Biochemist: The target is a ClpX-type ZB domain-containing protein from Planctomycetota: MFREGANPDSMDMNDVLCDFCHAVWKEDIPMVEGHRGSCICGKCLRMAWGVVVSNKMNDSQGEATCRMCLEKREDPCYQSPAYEDALICRRCIRMSAHTLRIDDDGAWEMPERSDRVAE

The starting nanobody, numbered sequentially along its chain, is: QLQLVESGGGLVQAGGSLRLSCTASGRDYNMGWFRQGPGKEREFVALIGWLSGFKYYADSVKGRFTISRDNAKNTLYLQMNSLKSEDTAVYYCAASPPGYLSLYKYDYWGKGTRVTVSS

Modelled complex:
Amino acid sequence: MFREGANPDSMDMNDVLCDFCHAVWKEDIPMVEGHRGSCICGKCLRMAWGVVVSNKMNDSQGEATCRMCLEKREDPCYQSPAYEDALICRRCIRMSAHTLRIDDDGAWEMPERSDRVAE
Amino acid sequence: QLQLVESGGGLVQAGGSLRLSCTASGRDYNMGWFRQGPGKEREFVALIGWLSGFKYYADSVKGRFTISRDNAKNTLYLQMNSLKSEDTAVYYCAASPPGYLSLYKYDYWGKGTRVTVSS
């Protein structure tokens, strides 16, 4: 998310926030951008993966719009425990995890699964 | 493999303007500009977010440089105004995976285009 009053044509580093925890984007905090300036940080993505992919849970309680793709999703969603309107669908969780996997400096690794080996 | 080709470098007087271009062989990458001055380390100049199109600039160029892109042409631009001698550098186009927000983690690099600012 963009901080209130941010200029999208000339952003400051502190103007980009994770939609799921409001952590500020920094050099050592990996983030994935979604639609309309939505963002998920690596820590929130790890929790979302744990809930939806690893544990096959669904935090959605009916109609839910994914914060990242802006679509109403049938897939399971993770809901931020701090921000009730911040949900991310399984598809966006998987795409975002793939995007972050290549960050050598962010120390992101795919959560372990029986058919997958993290490096 | 993604190919990046910069163009538009040259000799320009201080206070002048120059427009750099970078043509990509593929689509859907986050893109940015870096530069390396004589005897200096490569430094970040500007980036543009793939989805939202938000723009982030190094403090040294903010207000003078404008990053933009033309998705139809797979082309990234850097409009450089009010050029100073300290802007003398080889300018590099760089690309990272879609949605990955970083100031320094880029997987693909062009060969660079030289900009010389004379007094």
């Amino acid at each position: 998310m963009f901080r209130e009053g941010a200029n999208p044509d000339s952003m400051d580093m502190n103007d980009v926030l994770c939609d799921f925890c409001h952590a500020v984007w920094k050099e050592d905090i990996p983030m994935v951008e979604g639609h309309r300036g939505s963002c998920i940080c690596g820590k929130c993505l790890r929790m979302a993966w744990g809930v939806v992919v690893s544990n096959k849970m669904n935090d959605s309680q009916g109609e839910a719009t994914c914060r990242m793709c802006l679509e109403k999703r049938e897939d399971p969603c993770y809901q931020s425990p701090a921000y009730e309107d911040a949900l991310i669908c399984r598809r966006c969780i998987r795409m975002s995890a793939h995007t972050l996997r290549i960050d050598d400096d962010g120390a992101w690794e795919m959560p372990e699964r029986s058919d997958r080996v993290a490096e | 493999q993604l190919q990046l080709v910069e163009s538009g470098g040259g000799l320009v007087q201080a206070g002048g303007s120059l427009r750099l271009s970078c043509t990509a062989s593929g689509r859907d990458y986050n893109m940015g500009w870096f530069r390396q001055g004589p005897g200096k380390e490569r430094e970040f100049v500007a980036l543009i977010g793939w989805l939202s199109g938000f723009k982030y600039y190094a403090d040294s160029v903010k207000g003078r440089f404008t990053i933009s892109r033309d998705n139809a042409k797979n082309t990234l631009y850097l409009q450089m105004n009010s050029l100073k001698s300290e802007d003398t550098a080889v300018y590099y186009c760089a690309a990272s995976p879609p949605g990955y927000l970083s100031l320094y983690k880029y997987d693909y690099w062009g060969k660079g285009t030289r900009v010389t600012v004379s007094s």

Where does it sit?

Structural biologist: Every structure and binding outcome here comes from computation rather than experiment. The nanobody's CDR2 and the following strand meet the target's N-terminal stretch, including Phe2, Pro8 and Met11. CDR3 lies along the target's Met31–Glu33 strand, beside Trp25, and reaches Leu100 and Asp103.

Biochemist: What happens with F54I and L101Y?

Structural biologist: Binder Phe54 rests on target Phe2, Pro8 and Met11, and binder Leu101 on target Trp25, Met31 and Glu33. The variant ranks worse. It has no reliable placement, so contacts cannot explain why.

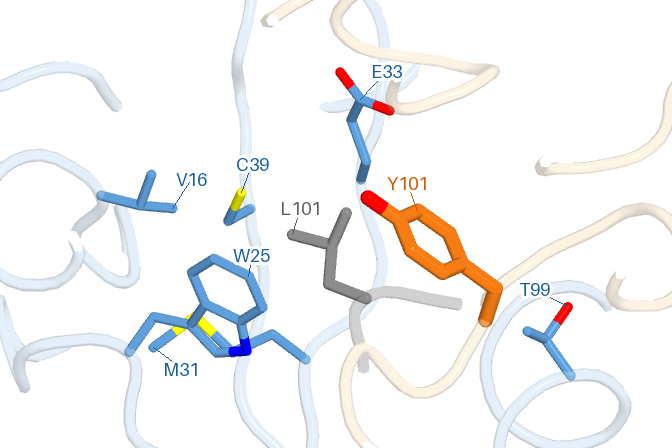
L101Y is overlaid on the earlier pose near target Trp25 and Met31, with the old side chain gray, the new orange and target residues blue. Only one of the repeated predictions is pictured each time, with dashes for its possible hydrogen bonds; the text goes by what most predictions agree on, which may be fewer bonds.

Biochemist: And S52H with Y56R?

Structural biologist: Binder Ser52 hydrogen-bonds to target Glu33, while Tyr56 covers target Met11, Asp12 and Met13. The pair is predicted to be strongly deleterious. No dependable pose emerges, though histidine might crowd serine's space.

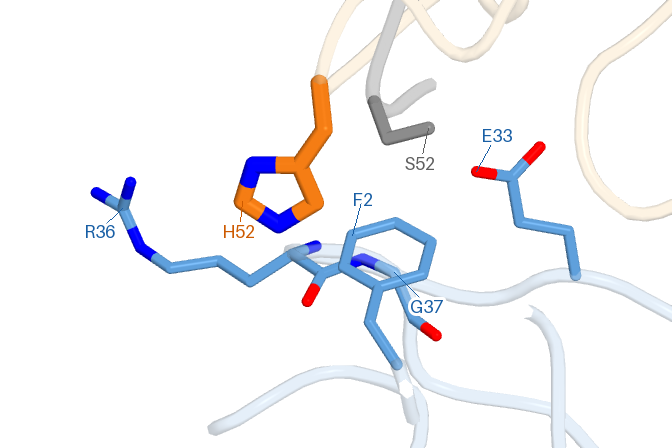
S52H is shown near target Phe2, Glu33 and Arg36.

Biochemist: What about L101Y with Y104K?

Structural biologist: Besides packing, binder Leu101 pairs its backbone with target Met31; Tyr104 lies against target Glu27 and hydrogen-bonds to its backbone. This variant is predicted to bind worse. Its placement is uncertain, but both L101Y variants suggest tyrosine may fit poorly.

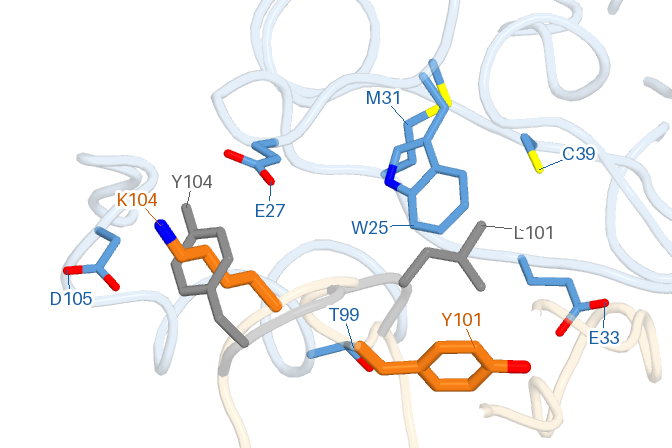
L101Y and Y104K are overlaid on the earlier pose near target Trp25, Glu27 and Met31.

Biochemist: How do S52N, L101V and D107I fare?

Structural biologist: Binder Ser52 and Leu101 both engage target Glu33, whereas Asp107 only grazes target Ile102. The variant ranks far worse. Without a trustworthy pose, the cause stays open.

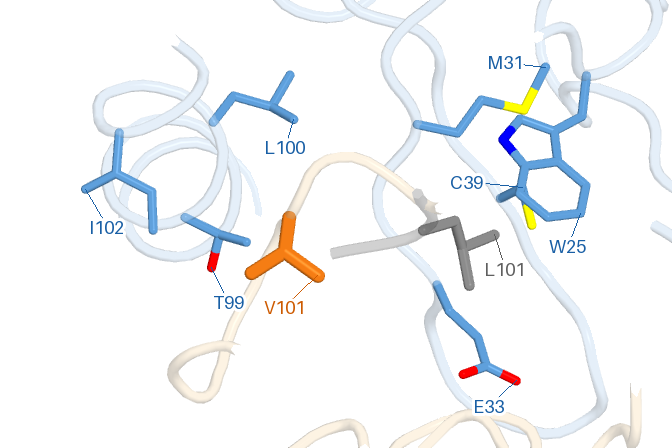
L101V is overlaid on the earlier pose near target Trp25, Met31 and Glu33.

Biochemist: And N30D with Y104E?

Structural biologist: Binder Asn30, in CDR1, has no consistent contact, and Tyr104 leans on target Glu27. The pair is predicted to be beneficial and becomes the baseline. Binder Tyr56 trades target Met11 for Trp25. The contacts explain little, since both new acids approach like charges: Asp30 near target Glu33, Glu104 near target Glu27 and Asp105.

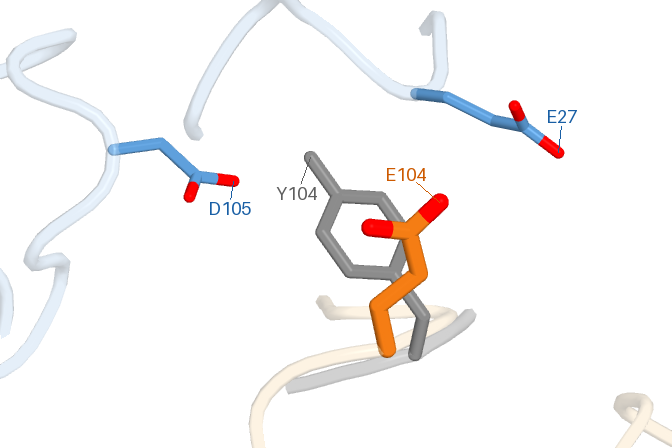
Y104E is shown with target Glu27 and Asp105.

Biochemist: From there, what do G49R, L51F and E104R do?

Structural biologist: Binder Gly49 skims target Glu33, Leu51 contacts target Glu33 and Gly34, and Glu104 faces those acids. The variant ranks better, and all three substitutions carry forward. Arg49 forms a salt bridge with target Glu33, Phe51 lies against target Gly34 and His35, and Arg104 makes only glancing contact. Charge pairing and aromatic packing could both contribute.

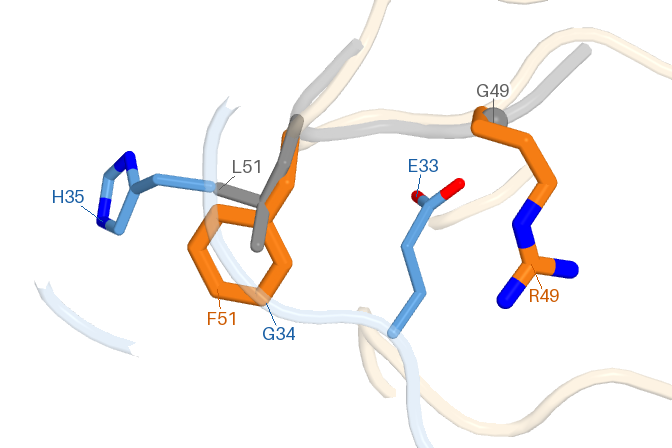
L51F and G49R are shown with target Glu33, Gly34 and His35.

Biochemist: What about F51N with L101W?

Structural biologist: Binder Phe51 covers target Gly34 and His35, and Leu101 nestles among target Trp25, Met31 and Glu33. By the model, this variant is much less likely to bind. The nanobody shifts, Asn51 finds no lasting partner, and Trp101 loses the backbone bond to target Met31. Tryptophan may be too bulky there.

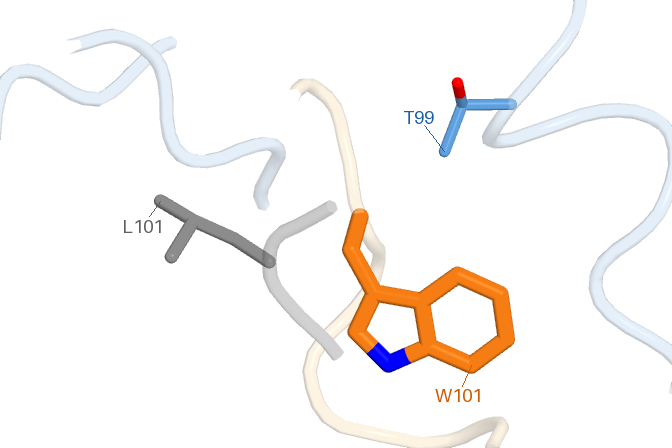
L101W is shown near target Thr99, with the old binder overlaid on the new pose.

Biochemist: And F51N with G99Q and K105N?

Structural biologist: Alongside Phe51's packing, binder Gly99 pairs backbones with target Glu33, and Lys105 forms a salt bridge with target Asp105. The combination ranks far worse. In an altered pose, all three interactions disappear, although Asn105 bonds to target Thr99's backbone. Glutamine may prevent the close approach glycine allows.

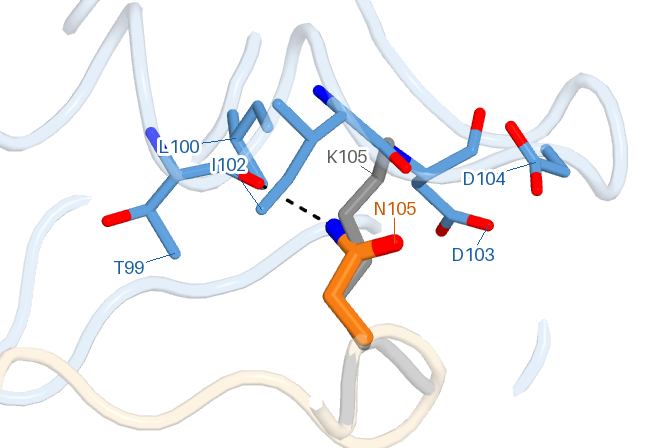
K105N is shown near target Thr99 and Asp103, with the old binder overlaid on the new pose.

Biochemist: How about L101I and L103A?

Structural biologist: Both binder leucines touch target Trp25, and Leu103 also reaches target Met13. The pair is predicted to be neutral, so the baseline stays. Ile101 preserves leucine's packing and backbone pairing and adds target Val32, while Ala103 loses contact. Either Leu103 matters little or the changes offset each other.

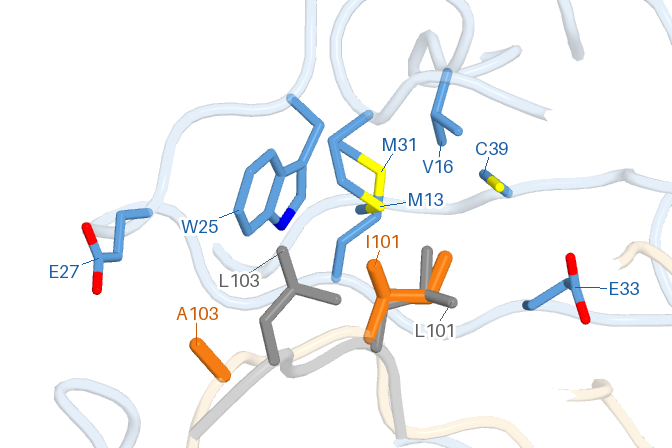
L101I and L103A are shown with target Met13, Trp25 and Met31.

Biochemist: What follows from F54V with S102D?

Structural biologist: Binder Phe54 now touches target Phe2, Pro8, Met11 and Gly37; Ser102 brushes target Trp25. Predicted binding is worse. The shorter Val54 misses target Gly37, and Asp102 approaches target Asp105, so reduced packing or repulsion could be responsible.

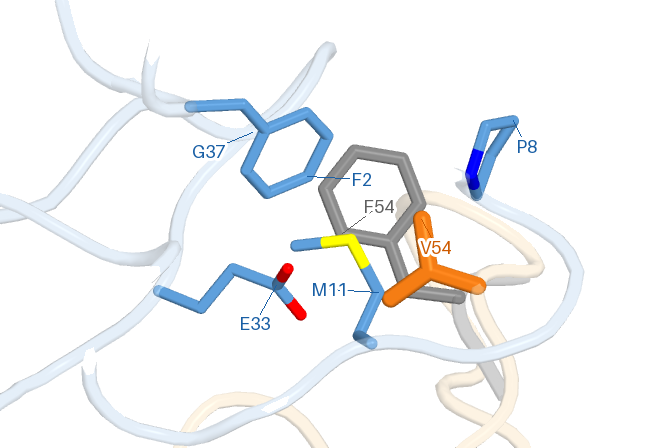
F54V is shown with target Phe2, Pro8, Met11 and Gly37.

Biochemist: And K55T, Y100F and K105R?

Structural biologist: Binder Lys55 pairs backbones with target Pro8 and Met11, Tyr100 contacts target Leu100, Ile102 and Asp103, and Lys105 bridges to target Asp105. The variant ranks worse. The pose moves, taking Phe100 toward target Met68 and Met95, and both the Pro8 bond and the salt bridge vanish. Perhaps the original residues help orient the nanobody.

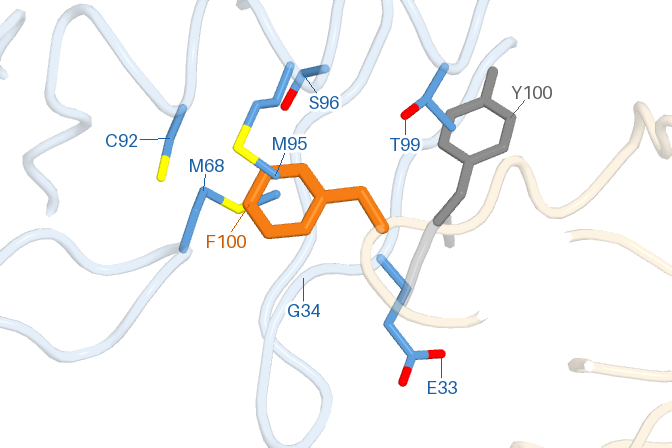
Y100F is shown near target Met68, Cys92 and Met95, with the old binder overlaid on the new pose.

Biochemist: What about Y56I with R104E?

Structural biologist: Binder Tyr56 spans target Met11, Asp12, Val16 and Trp25, while Arg104 scarcely reaches target Glu27 and Asp105. This variant is predicted to bind better and becomes the baseline. Ile56 keeps target Met11 and Trp25, Glu104 has no regular partner, and binder Phe54 gains target Val16. A compact hydrophobic residue may suit this patch, though neither substitution is isolated.

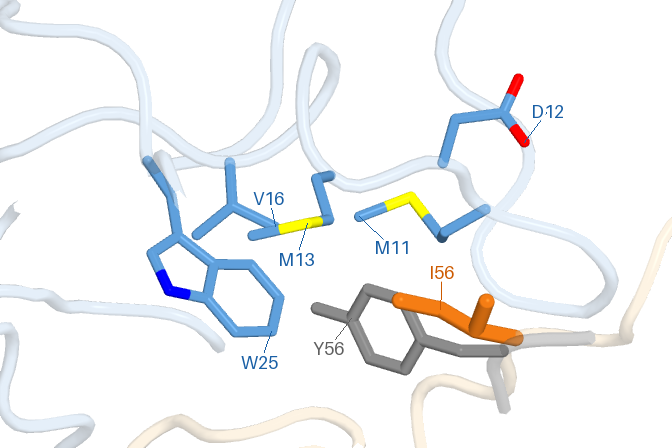
Y56I is shown with target Met11, Val16 and Trp25.

Biochemist: How do F54W and K55N compare?

Structural biologist: Binder Phe54 sits among target Phe2, Pro8, Met11, Val16 and Glu33, and Lys55 now has a salt bridge to target Asp9. The pair is predicted to be deleterious. Trp54 adds a hydrogen bond to target Glu33, and Asn55 retains the backbone pairing, but losing the salt bridge may outweigh that.

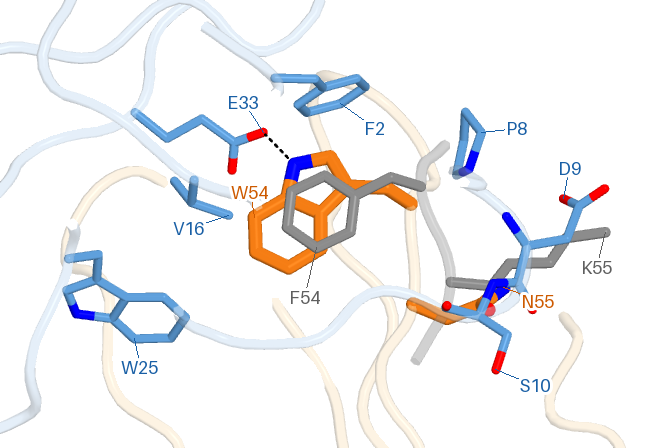
F54W and K55N are shown with target Pro8, Asp9 and Glu33.

Biochemist: And G53W, F54I and I56L?

Structural biologist: Binder Gly53 grazes target Pro8, Phe54 fills its largely nonpolar cluster, and Ile56 touches target Met11 and Trp25. The variant ranks worse. Trp53 gains nothing and Ile54 loses target Val16 and Glu33, although Leu56 adds target Asp12 and Met13. Isoleucine probably lacks the ring's reach at 54.

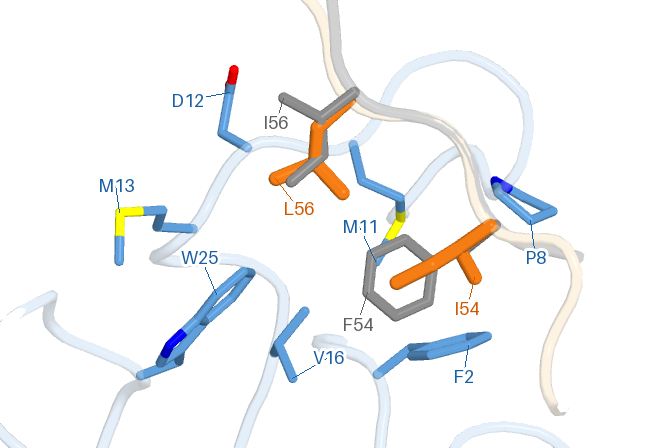
F54I and I56L are shown with target Phe2, Met11, Val16 and Trp25.

Biochemist: What do I56F, G99N and Y100K do?

Structural biologist: Binder Ile56 meets target Met11 and Trp25, Gly99 pairs with target Glu33, and Tyr100 touches target Leu100 and hydrogen-bonds to Asp103. Predicted binding is far worse. Asn99 keeps the backbone bond, but Phe56 loses target Trp25, and Lys100 retains only packing against target Asp103. Lost hydrophobic contact is a plausible cause.

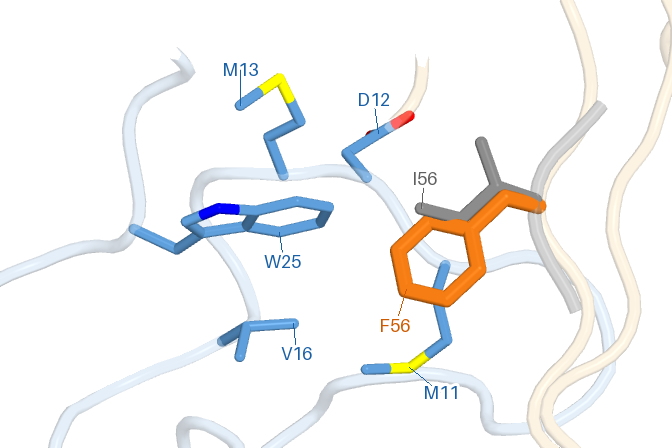
I56F is shown with target Met11, Val16 and Trp25.

Biochemist: And I56E with D107Y?

Structural biologist: Binder Ile56 occupies that same patch, while Asp107 brushes target Ile102. These substitutions are predicted to be strongly deleterious. Tyr107 settles against target Ile102, but Glu56 hardly reaches target Met11, and binder Arg49 loses its salt bridge. A carboxylate probably suits this nonpolar patch poorly.

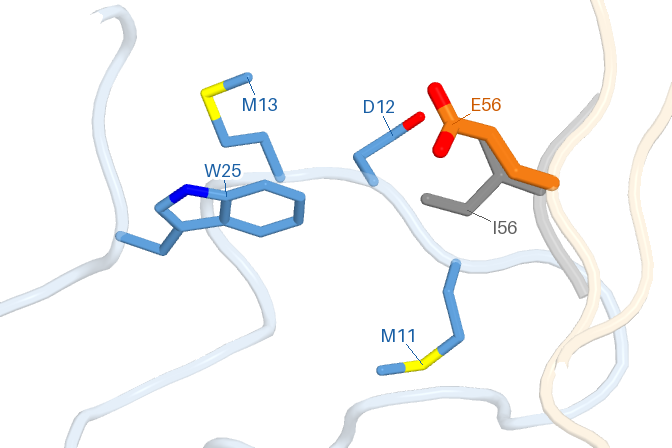
I56E is shown with target Met11, Asp12 and Trp25.

Biochemist: How about K55Y with L101M?

Structural biologist: Binder Lys55 bonds to target Pro8, Asp9 and Met11; Leu101 rests on target Trp25, Met31 and Glu33. The model makes this variant less likely to bind. Met101 adds target Val32 and Cys39, and Tyr55 hydrogen-bonds to target Asp9, but lysine's salt bridge and backbone pairing are gone, which may be the greater effect.

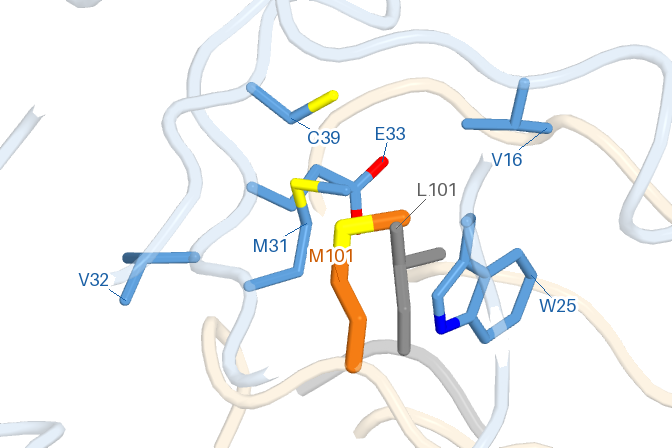
L101M is shown with target Trp25, Val32 and Cys39.

Biochemist: Which design is best overall?

Structural biologist: The baseline carrying N30D, G49R, L51F, Y56I and Y104E ranks far better than the start, with a confidently predicted interface. Its sequence is: QLQLVESGGGLVQAGGSLRLSCTASGRDYDMGWFRQGPGKEREFVALIRWFSGFKIYADSVKGRFTISRDNAKNTLYLQMNSLKSEDTAVYYCAASPPGYLSLEKYDYWGKGTRVTVSS

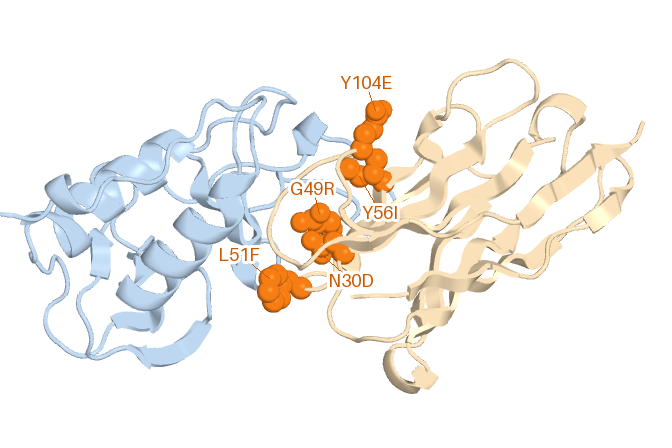
The final complex shows the target in pale blue and the binder in pale orange, with substituted side chains as orange spheres.

Biochemist: What does this target want from a binder?

Structural biologist: The predictions favor backbone pairing supported by well-sized hydrophobic side chains. Binder Lys55 pairs with target Pro8 and Met11, Gly99 with target Glu33, and Leu101 with target Met31. Around these, the favored binder has phenylalanine at 51 and 54, isoleucine at 56, tyrosine at 100, a small serine at 52, and leucine or possibly isoleucine at 101. Binder Arg49, Lys55, Lys62 and Lys105 complement target Glu33, Asp9, Asp12 and Asp105, respectively, although position 104 needs no positive charge.

The predictions disfavor variants with aromatics at binder position 101, charge at 56, asparagine at 51, larger residues at 52 or 99, or replacements for Phe54, Lys55 or Tyr100. Because the substitutions always come in groups, each preference remains an inference.